Client: My target is a lipocalin-like domain-containing protein from Aquimarina. The site mixes aromatic rings with acidic side chains, so a binder has to cover greasy patches without burying charges that have no partner.

The target sequence is: MKKITFLFFLTSMLIFQSCSSDSDEDSGASLPDEITYGREKVTISSALIEDFGNGFNGYNYDFTLKGTLDGKEYSFYVELYSPVIENDNRFRSGIFSYNPNPTEPAFFFDDAYITVDGQRVNVTGGKITVNANSDTNFEFTTDVSIENGKSMSVLYDGQFTVVSGR

The starting nanobody is: QVQLVESGGGLVQAGGSLRLSCAASGYTSGIFKYGWFRQAPGKEREGVAAMSADGSKILYADSVKGRFTISRDKGKNTVYLQMDSLKPEDTATYYCAAKYFDEGDVVKTQWGQGTQVTVSS

Consultant: All the structures and binding outcomes here are computational estimates, and none has been measured. Numbering runs sequentially along each chain, not by an antibody scheme. At the start, the binder's framework meets target F52 and F56, CDR1 and CDR2 reach target D111, and CDR3 lies across the strands bearing target Y77 and Y113.

Client: In CDR3, K99 forms a salt bridge with target D62, hydrogen-bonds to Y77 and lies against F52 and E79. Binder D105 contacts target T115 and G118, close to the like-charged E73. What is the expected affinity change for K99R/D105T?

Consultant: A large decrease. No reliable bound arrangement emerges. Arginine's broad head may not fit where lysine does, but the two changes cannot be separated.

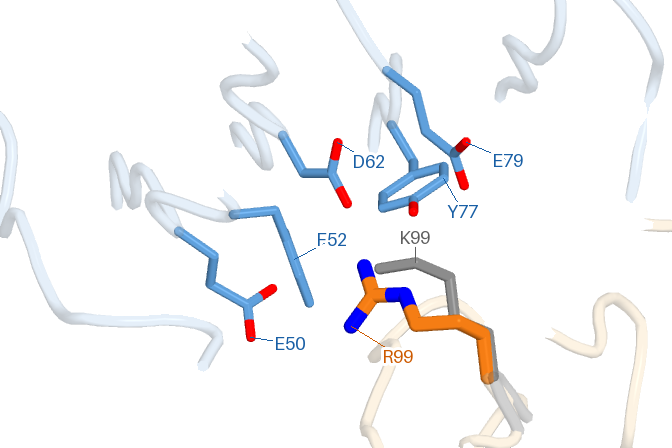
K99R overlaid on the earlier pose near target D62, Y77 and E79, with the old side chain gray, the new one orange and target residues blue. Only one of the repeated predictions is pictured each time, with dashes for its possible hydrogen bonds; some don't hold up in repeat predictions, and the text doesn't count them.

Client: L59 in CDR2 rests on target F56, Y81 and P102, while V106 in CDR3 grazes target K66. Is L59R/V106I predicted to bind more poorly than the start, as my colleague thinks?

Consultant: No, it is predicted to bind more strongly and becomes the best design so far. R59 keeps the contact with target F56, and I106 settles against target T115. Framework R45 also gains hydrogen bonds to target D51, S164 and G165. These bonds and the larger isoleucine may help, though neither change can take sole credit.

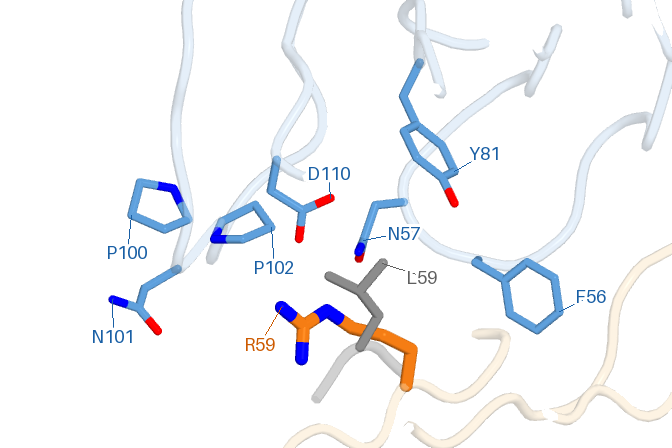
L59R beside target F56, Y81 and P102.

Client: Binder K99 now pairs with target D62 and E79, F101 in CDR3 lies on target Y113 and R120, and I106 meets target T115. Does K99R/F101W/I106L show enhanced predicted affinity over the best design so far?

Consultant: No, greatly diminished. Its placement is too uncertain to assign contacts. Enlarging two CDR3 side chains and reshaping another may spoil the loop's fit.

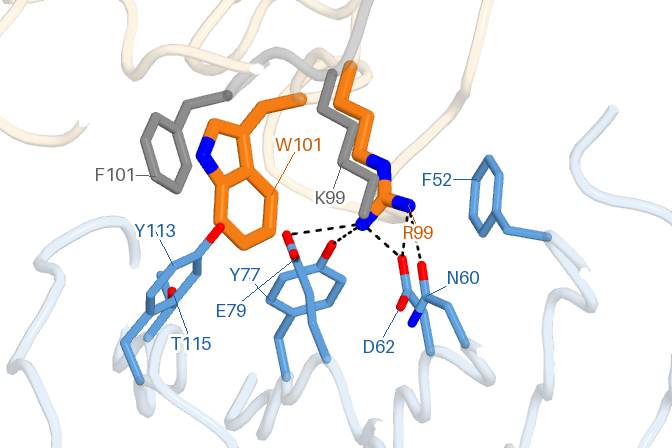
K99R/F101W with target D62, Y77, E79 and Y113.

Client: In CDR2, K57 pairs with target D110 and R59 touches target F56. Binder D105 contacts target T115 and G118 and now pairs with R120. Is K57V/R59V/D105H expected to be favourable for binding?

Consultant: No, highly unfavourable, and no dependable complex is predicted. Short valines remove positive charge near an acidic target loop, which could be part of the cost.

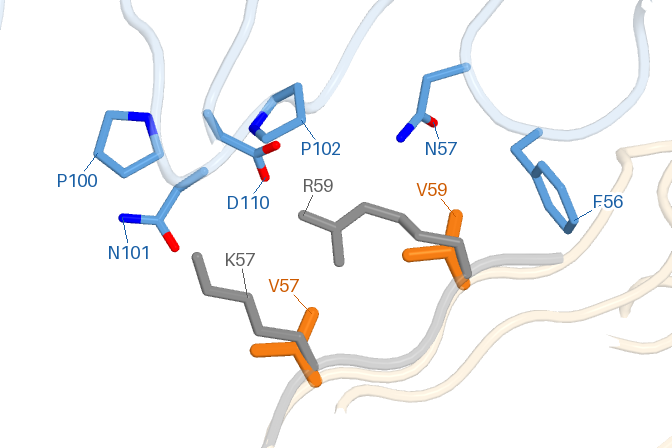
K57V/R59V overlaid on the earlier pose near target F56, P102 and D110.

Client: I'm deciding whether to order F101L/G104Q/V107I. In CDR3, F101 covers target Y113 and R120, G104 skims target T115 and G118, and V107 sits on target Y77. Is predicted binding better or worse?

Consultant: Much worse, with no trustworthy geometry to inspect. Losing a flat ring, restricting a flexible glycine or crowding target Y77 might each contribute.

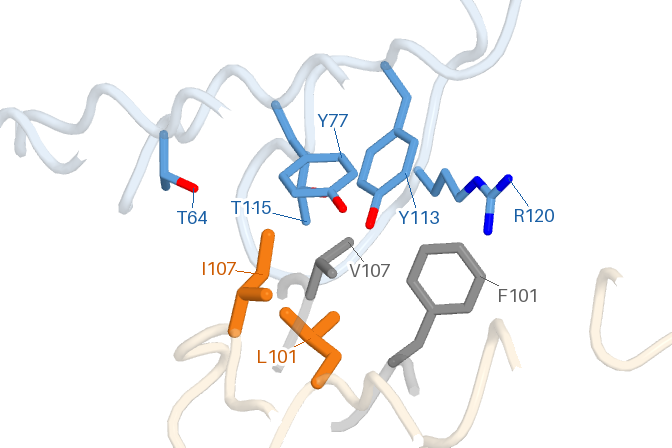
F101L/V107I near target Y77, Y113 and R120.

Client: Binder R59 leans on target F56, and K99 bridges target D62 and E79. How is affinity expected to change with R59N/K99T?

Consultant: It falls sharply, and the binder cannot be placed with confidence. Threonine is short and uncharged, so it probably cannot serve the acids that lysine reaches, although R59N may also matter.

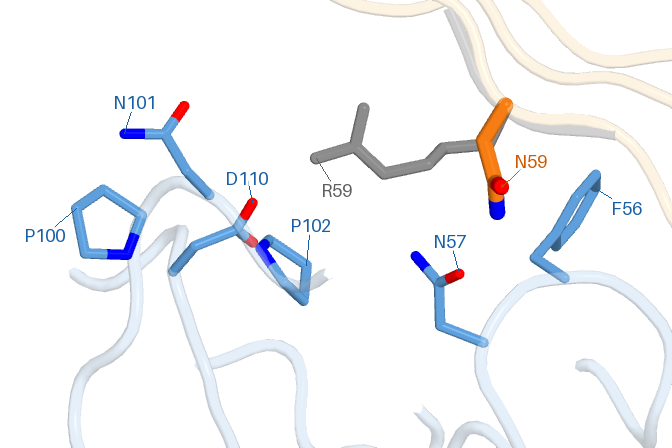
R59N overlaid on the earlier pose beside target F56, P102 and D110.

Client: F101Y/V107Y alters the binder's ring on target Y113 and R120 and its valine on target Y77. My colleague expects weaker binding than the best design so far. Do the predictions agree?

Consultant: Yes, by a wide margin. Y107 contacts target T64 and Y77 and hydrogen-bonds to T115, but Y101 only brushes target T115. The added contacts apparently fail to repay the lost packing on target Y113 and R120.

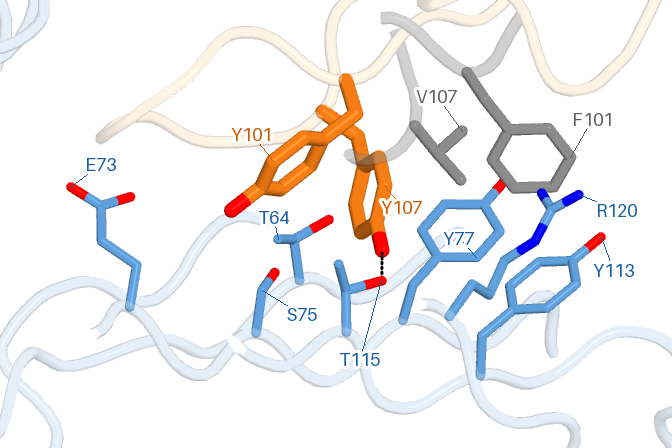
F101Y/V107Y among target T64, Y77, Y113 and T115.

Client: Binder R59 touches target F56, while F101 and D105 both engage target R120. Does R59K/F101W/D105S enhance modelled affinity?

Consultant: No, it is much diminished. Yet K59 gains salt bridges to target E79 and D110, and W101 covers target S75, Y113 and R120. S105 exchanges the old contacts for a backbone hydrogen bond to target K66, and binder K99 loses its bridge to target E79. The contacts do not readily explain so large a drop.

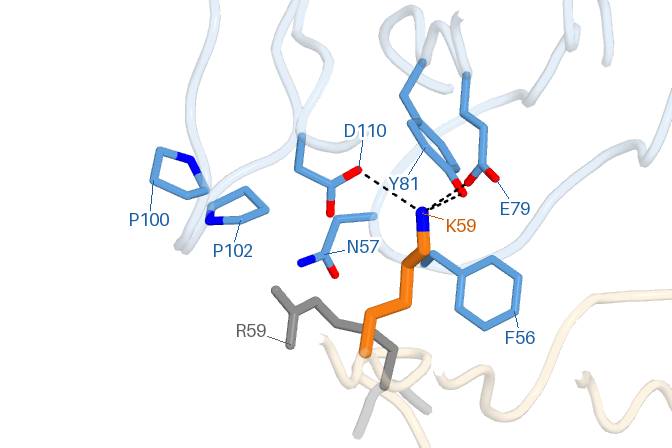
R59K with target F56, E79, Y81 and D110.

Client: Binder F101 lies against target Y113 and R120, and D105 against target T115, G118 and R120. Is F101M/D105G predicted to be favourable?

Consultant: It comes out neutral, so it is not carried forward. M101 still touches target Y113, and G105 keeps the backbone hydrogen bond to target T115. Both lose target R120, which suggests those contacts are dispensable here, perhaps because binder V107 now also reaches target Y113.

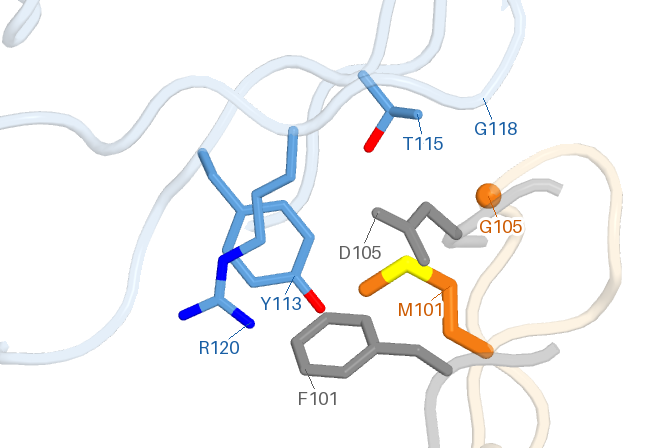
F101M/D105G beside target Y113, T115 and R120.

Client: Suppose I order R59H/F101W, replacing the arginine on target F56 and the phenylalanine on target Y113 and R120. Should I expect better or worse binding?

Consultant: Far worse. H59 meets target P102 and hydrogen-bonds to D110, and W101 keeps the old ring's partners. However, the binder shifts, and framework R45 loses its hydrogen bonds to target D51, S164 and G165. The local fit may come at the expense of distant contacts.

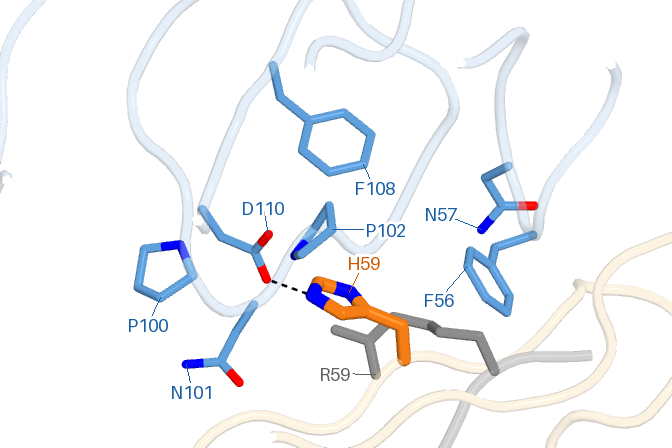
R59H near target F56, P102 and D110.

Client: T109 in CDR3 hydrogen-bonds to target E50 and touches F52, while binder R59 rests on target F56. What is the expected effect of R59H/T109S on affinity?

Consultant: A steep decrease, with no convincing bound structure. Serine lacks a methyl group that may help cover target F52, but R59H is shared with the previous design and could be responsible.

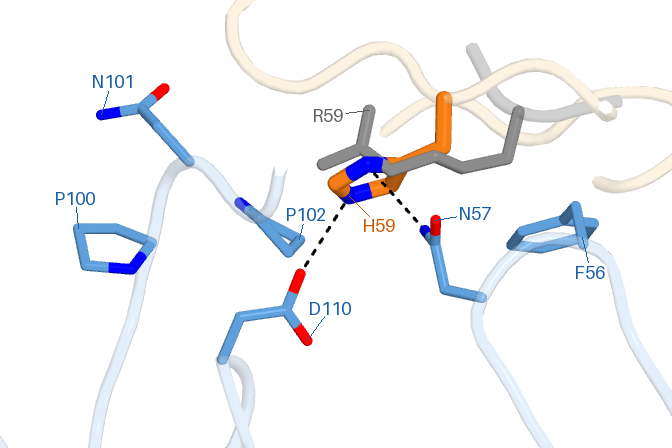
R59H with target F56, N57 and D110.

Client: F32 in CDR1 makes only glancing contact with target E79 and Y113, and binder D105 forms a salt bridge with target R120. My colleague suspects F32W/D105N binds more poorly. Is that the prediction?

Consultant: No, predicted binding is stronger, and both changes are kept. W32 lies against target Y77 and D111. N105 retains the backbone bond to target T115 and hydrogen-bonds to target R120 and the G118 backbone. The larger ring probably fills space, while a neutral amide may satisfy its neighbours without the cost of burying a charge.

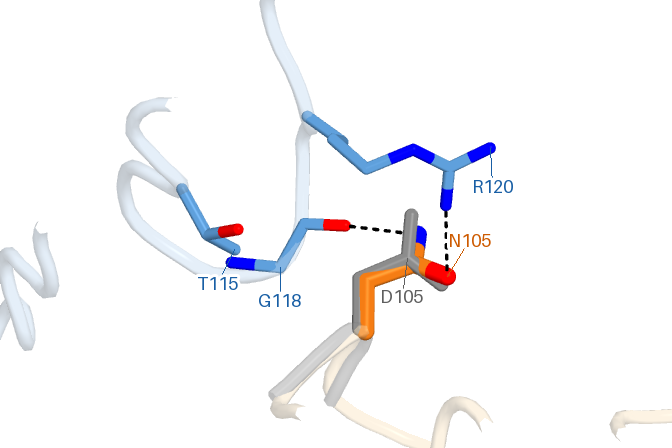
D105N beside target T115, G118 and R120.

Client: S52 in CDR2 has no lasting partner, binder K57 pairs with target D110, and G104 skims target T115 and G118. Does S52Y/K57R/G104R show enhanced computed affinity?

Consultant: Yes, enhanced, making it the best design so far. Y52 rests on target D111 and hydrogen-bonds to it. R57 bridges target D110 and D111 and bonds to the P100 backbone, while R104 pairs with target E73. Binder K99 also gains target E50. Giving more of the acids a partner plausibly helps, though the individual shares are unknown.

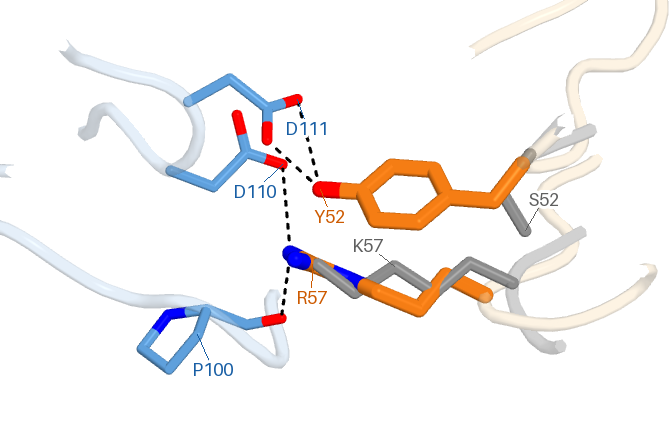
S52Y/K57R with target P100, D110 and D111.

Client: With binder R57 holding those two aspartates and F101 on target Y113 and R120, is R57K/F101E a favourable change in the predictions?

Consultant: No, strongly unfavourable. K57 still pairs with target D111, but E101 scarcely reaches target Y113, and binder R104 loses target E73. Replacing a hydrophobic ring with a carboxylate on an acidic surface is the likelier cause.

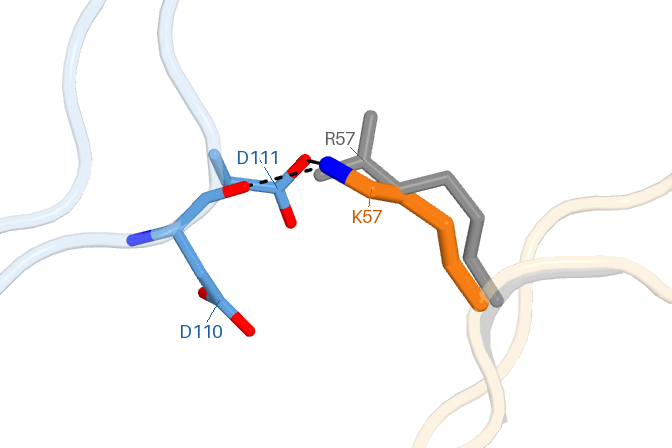
R57K near target D110 and D111, with the old binder overlaid on the new pose.

Client: Binder W32 now covers target Y77, D111 and Y113, and R59 touches target F56 and P102 and pairs with D110. If I order W32F/R59L, restoring the starting residues, is binding expected to be better or worse?

Consultant: Worse. F32 makes only faint contact, L59 keeps just target F56, and binder R57 loses its bridge to target D111. Reduced ring coverage and lost charge pairing may both contribute.

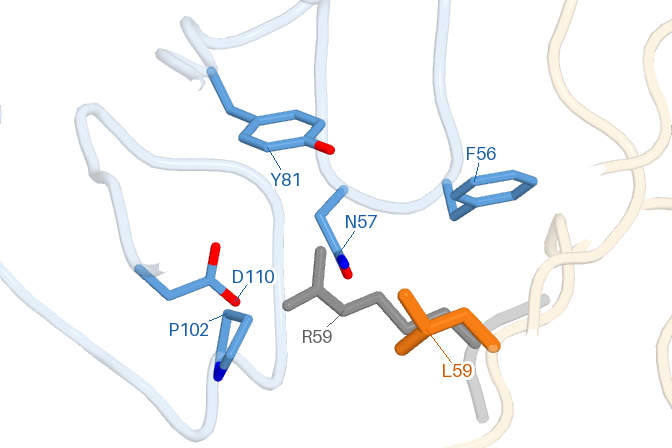
R59L beside target F56, P102 and D110.

Client: Binder R57 pairs with target D110 and D111, and R104 with target E73. What affinity change is expected for R57K/R104Y?

Consultant: None to speak of, so the arginines stay. K57 keeps the bond to the target P100 backbone, Y104 grazes target T115 and G118, and those salt bridges vanish. They therefore seem inessential, which also points toward F101E as the main problem in R57K/F101E.

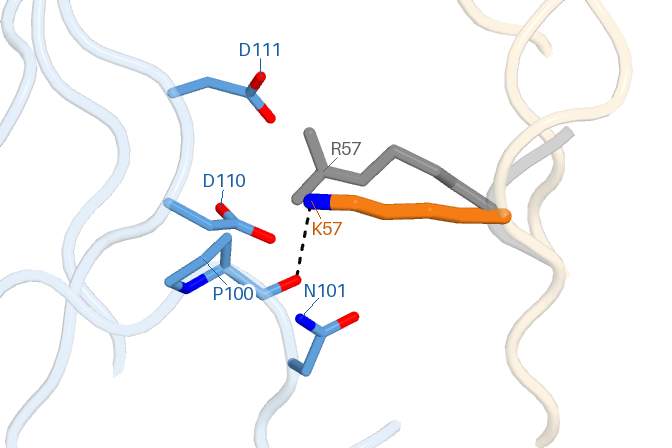
R57K with target P100, D110 and D111.

Client: Binder Y52 bonds to target D111, and K99 sits among target E50, F52, D62 and Y77. Is Y52P/K99M predicted to bind more poorly, as my colleague believes?

Consultant: Yes, far more poorly, and its position on the target is unresolved. Methionine roughly matches lysine's shape but cannot form salt bridges, while proline removes a hydrogen bond and may distort CDR2. Either could account for it.

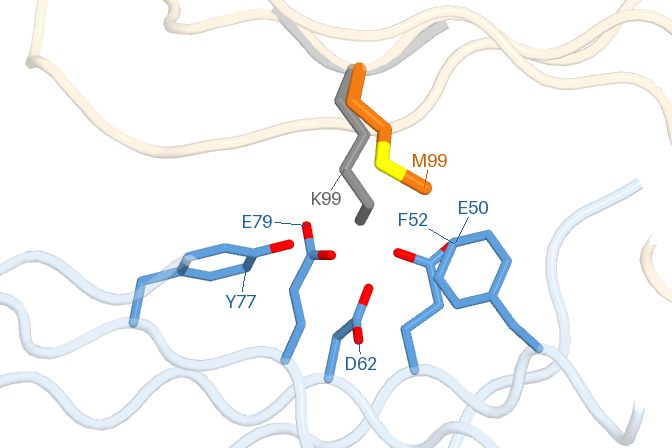
K99M overlaid on the earlier pose among target E50, F52, D62 and Y77.

Client: Which design is best overall?

Consultant: The one carrying F32W/S52Y/K57R/L59R/G104R/D105N/V106I. It is predicted to bind far better than the start, with a confidently modelled interface.

Its sequence is: QVQLVESGGGLVQAGGSLRLSCAASGYTSGIWKYGWFRQAPGKEREGVAAMYADGSRIRYADSVKGRFTISRDKGKNTVYLQMDSLKPEDTATYYCAAKYFDERNIVKTQWGQGTQVTVSS

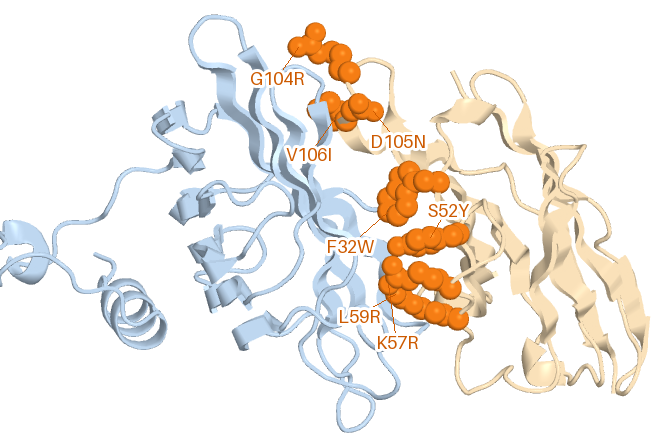
The whole final complex, with the target pale blue, the binder pale orange and side chains that differ from the start as orange spheres.

Client: So what does this target want from a binder?

Consultant: The predictions favour hydrophobic cover for its rings, with positive charges and hydrogen-bond donors for the neighbouring acids. Binder W32, F101 and V107 cover the patch around target Y77 and Y113, while binder F37 and A50 meet the one at target F52 and F56. Lysine looks best at binder position 99, where it reaches past target F52 to E50 and D62. Every design replacing it fares far worse, though always with other changes present.

Around that core, the predictions favour binder K33, Y52 and R59 facing target D110 and D111, with arginine or lysine at 57. They also favour neutral N105 and hydrophobic I106 beside target T115, and keeping binder T109 and the framework hydrogen bonds of R45 and G47. Binder position 104 seems more tolerant.

They argue against an acid at binder position 101, where methionine appears tolerable but larger rings occur only in poorer designs. They also discourage stripping positive charge from CDR2, or adding contacts that disturb the existing fit, since extra salt bridges alone do not ensure better predicted binding.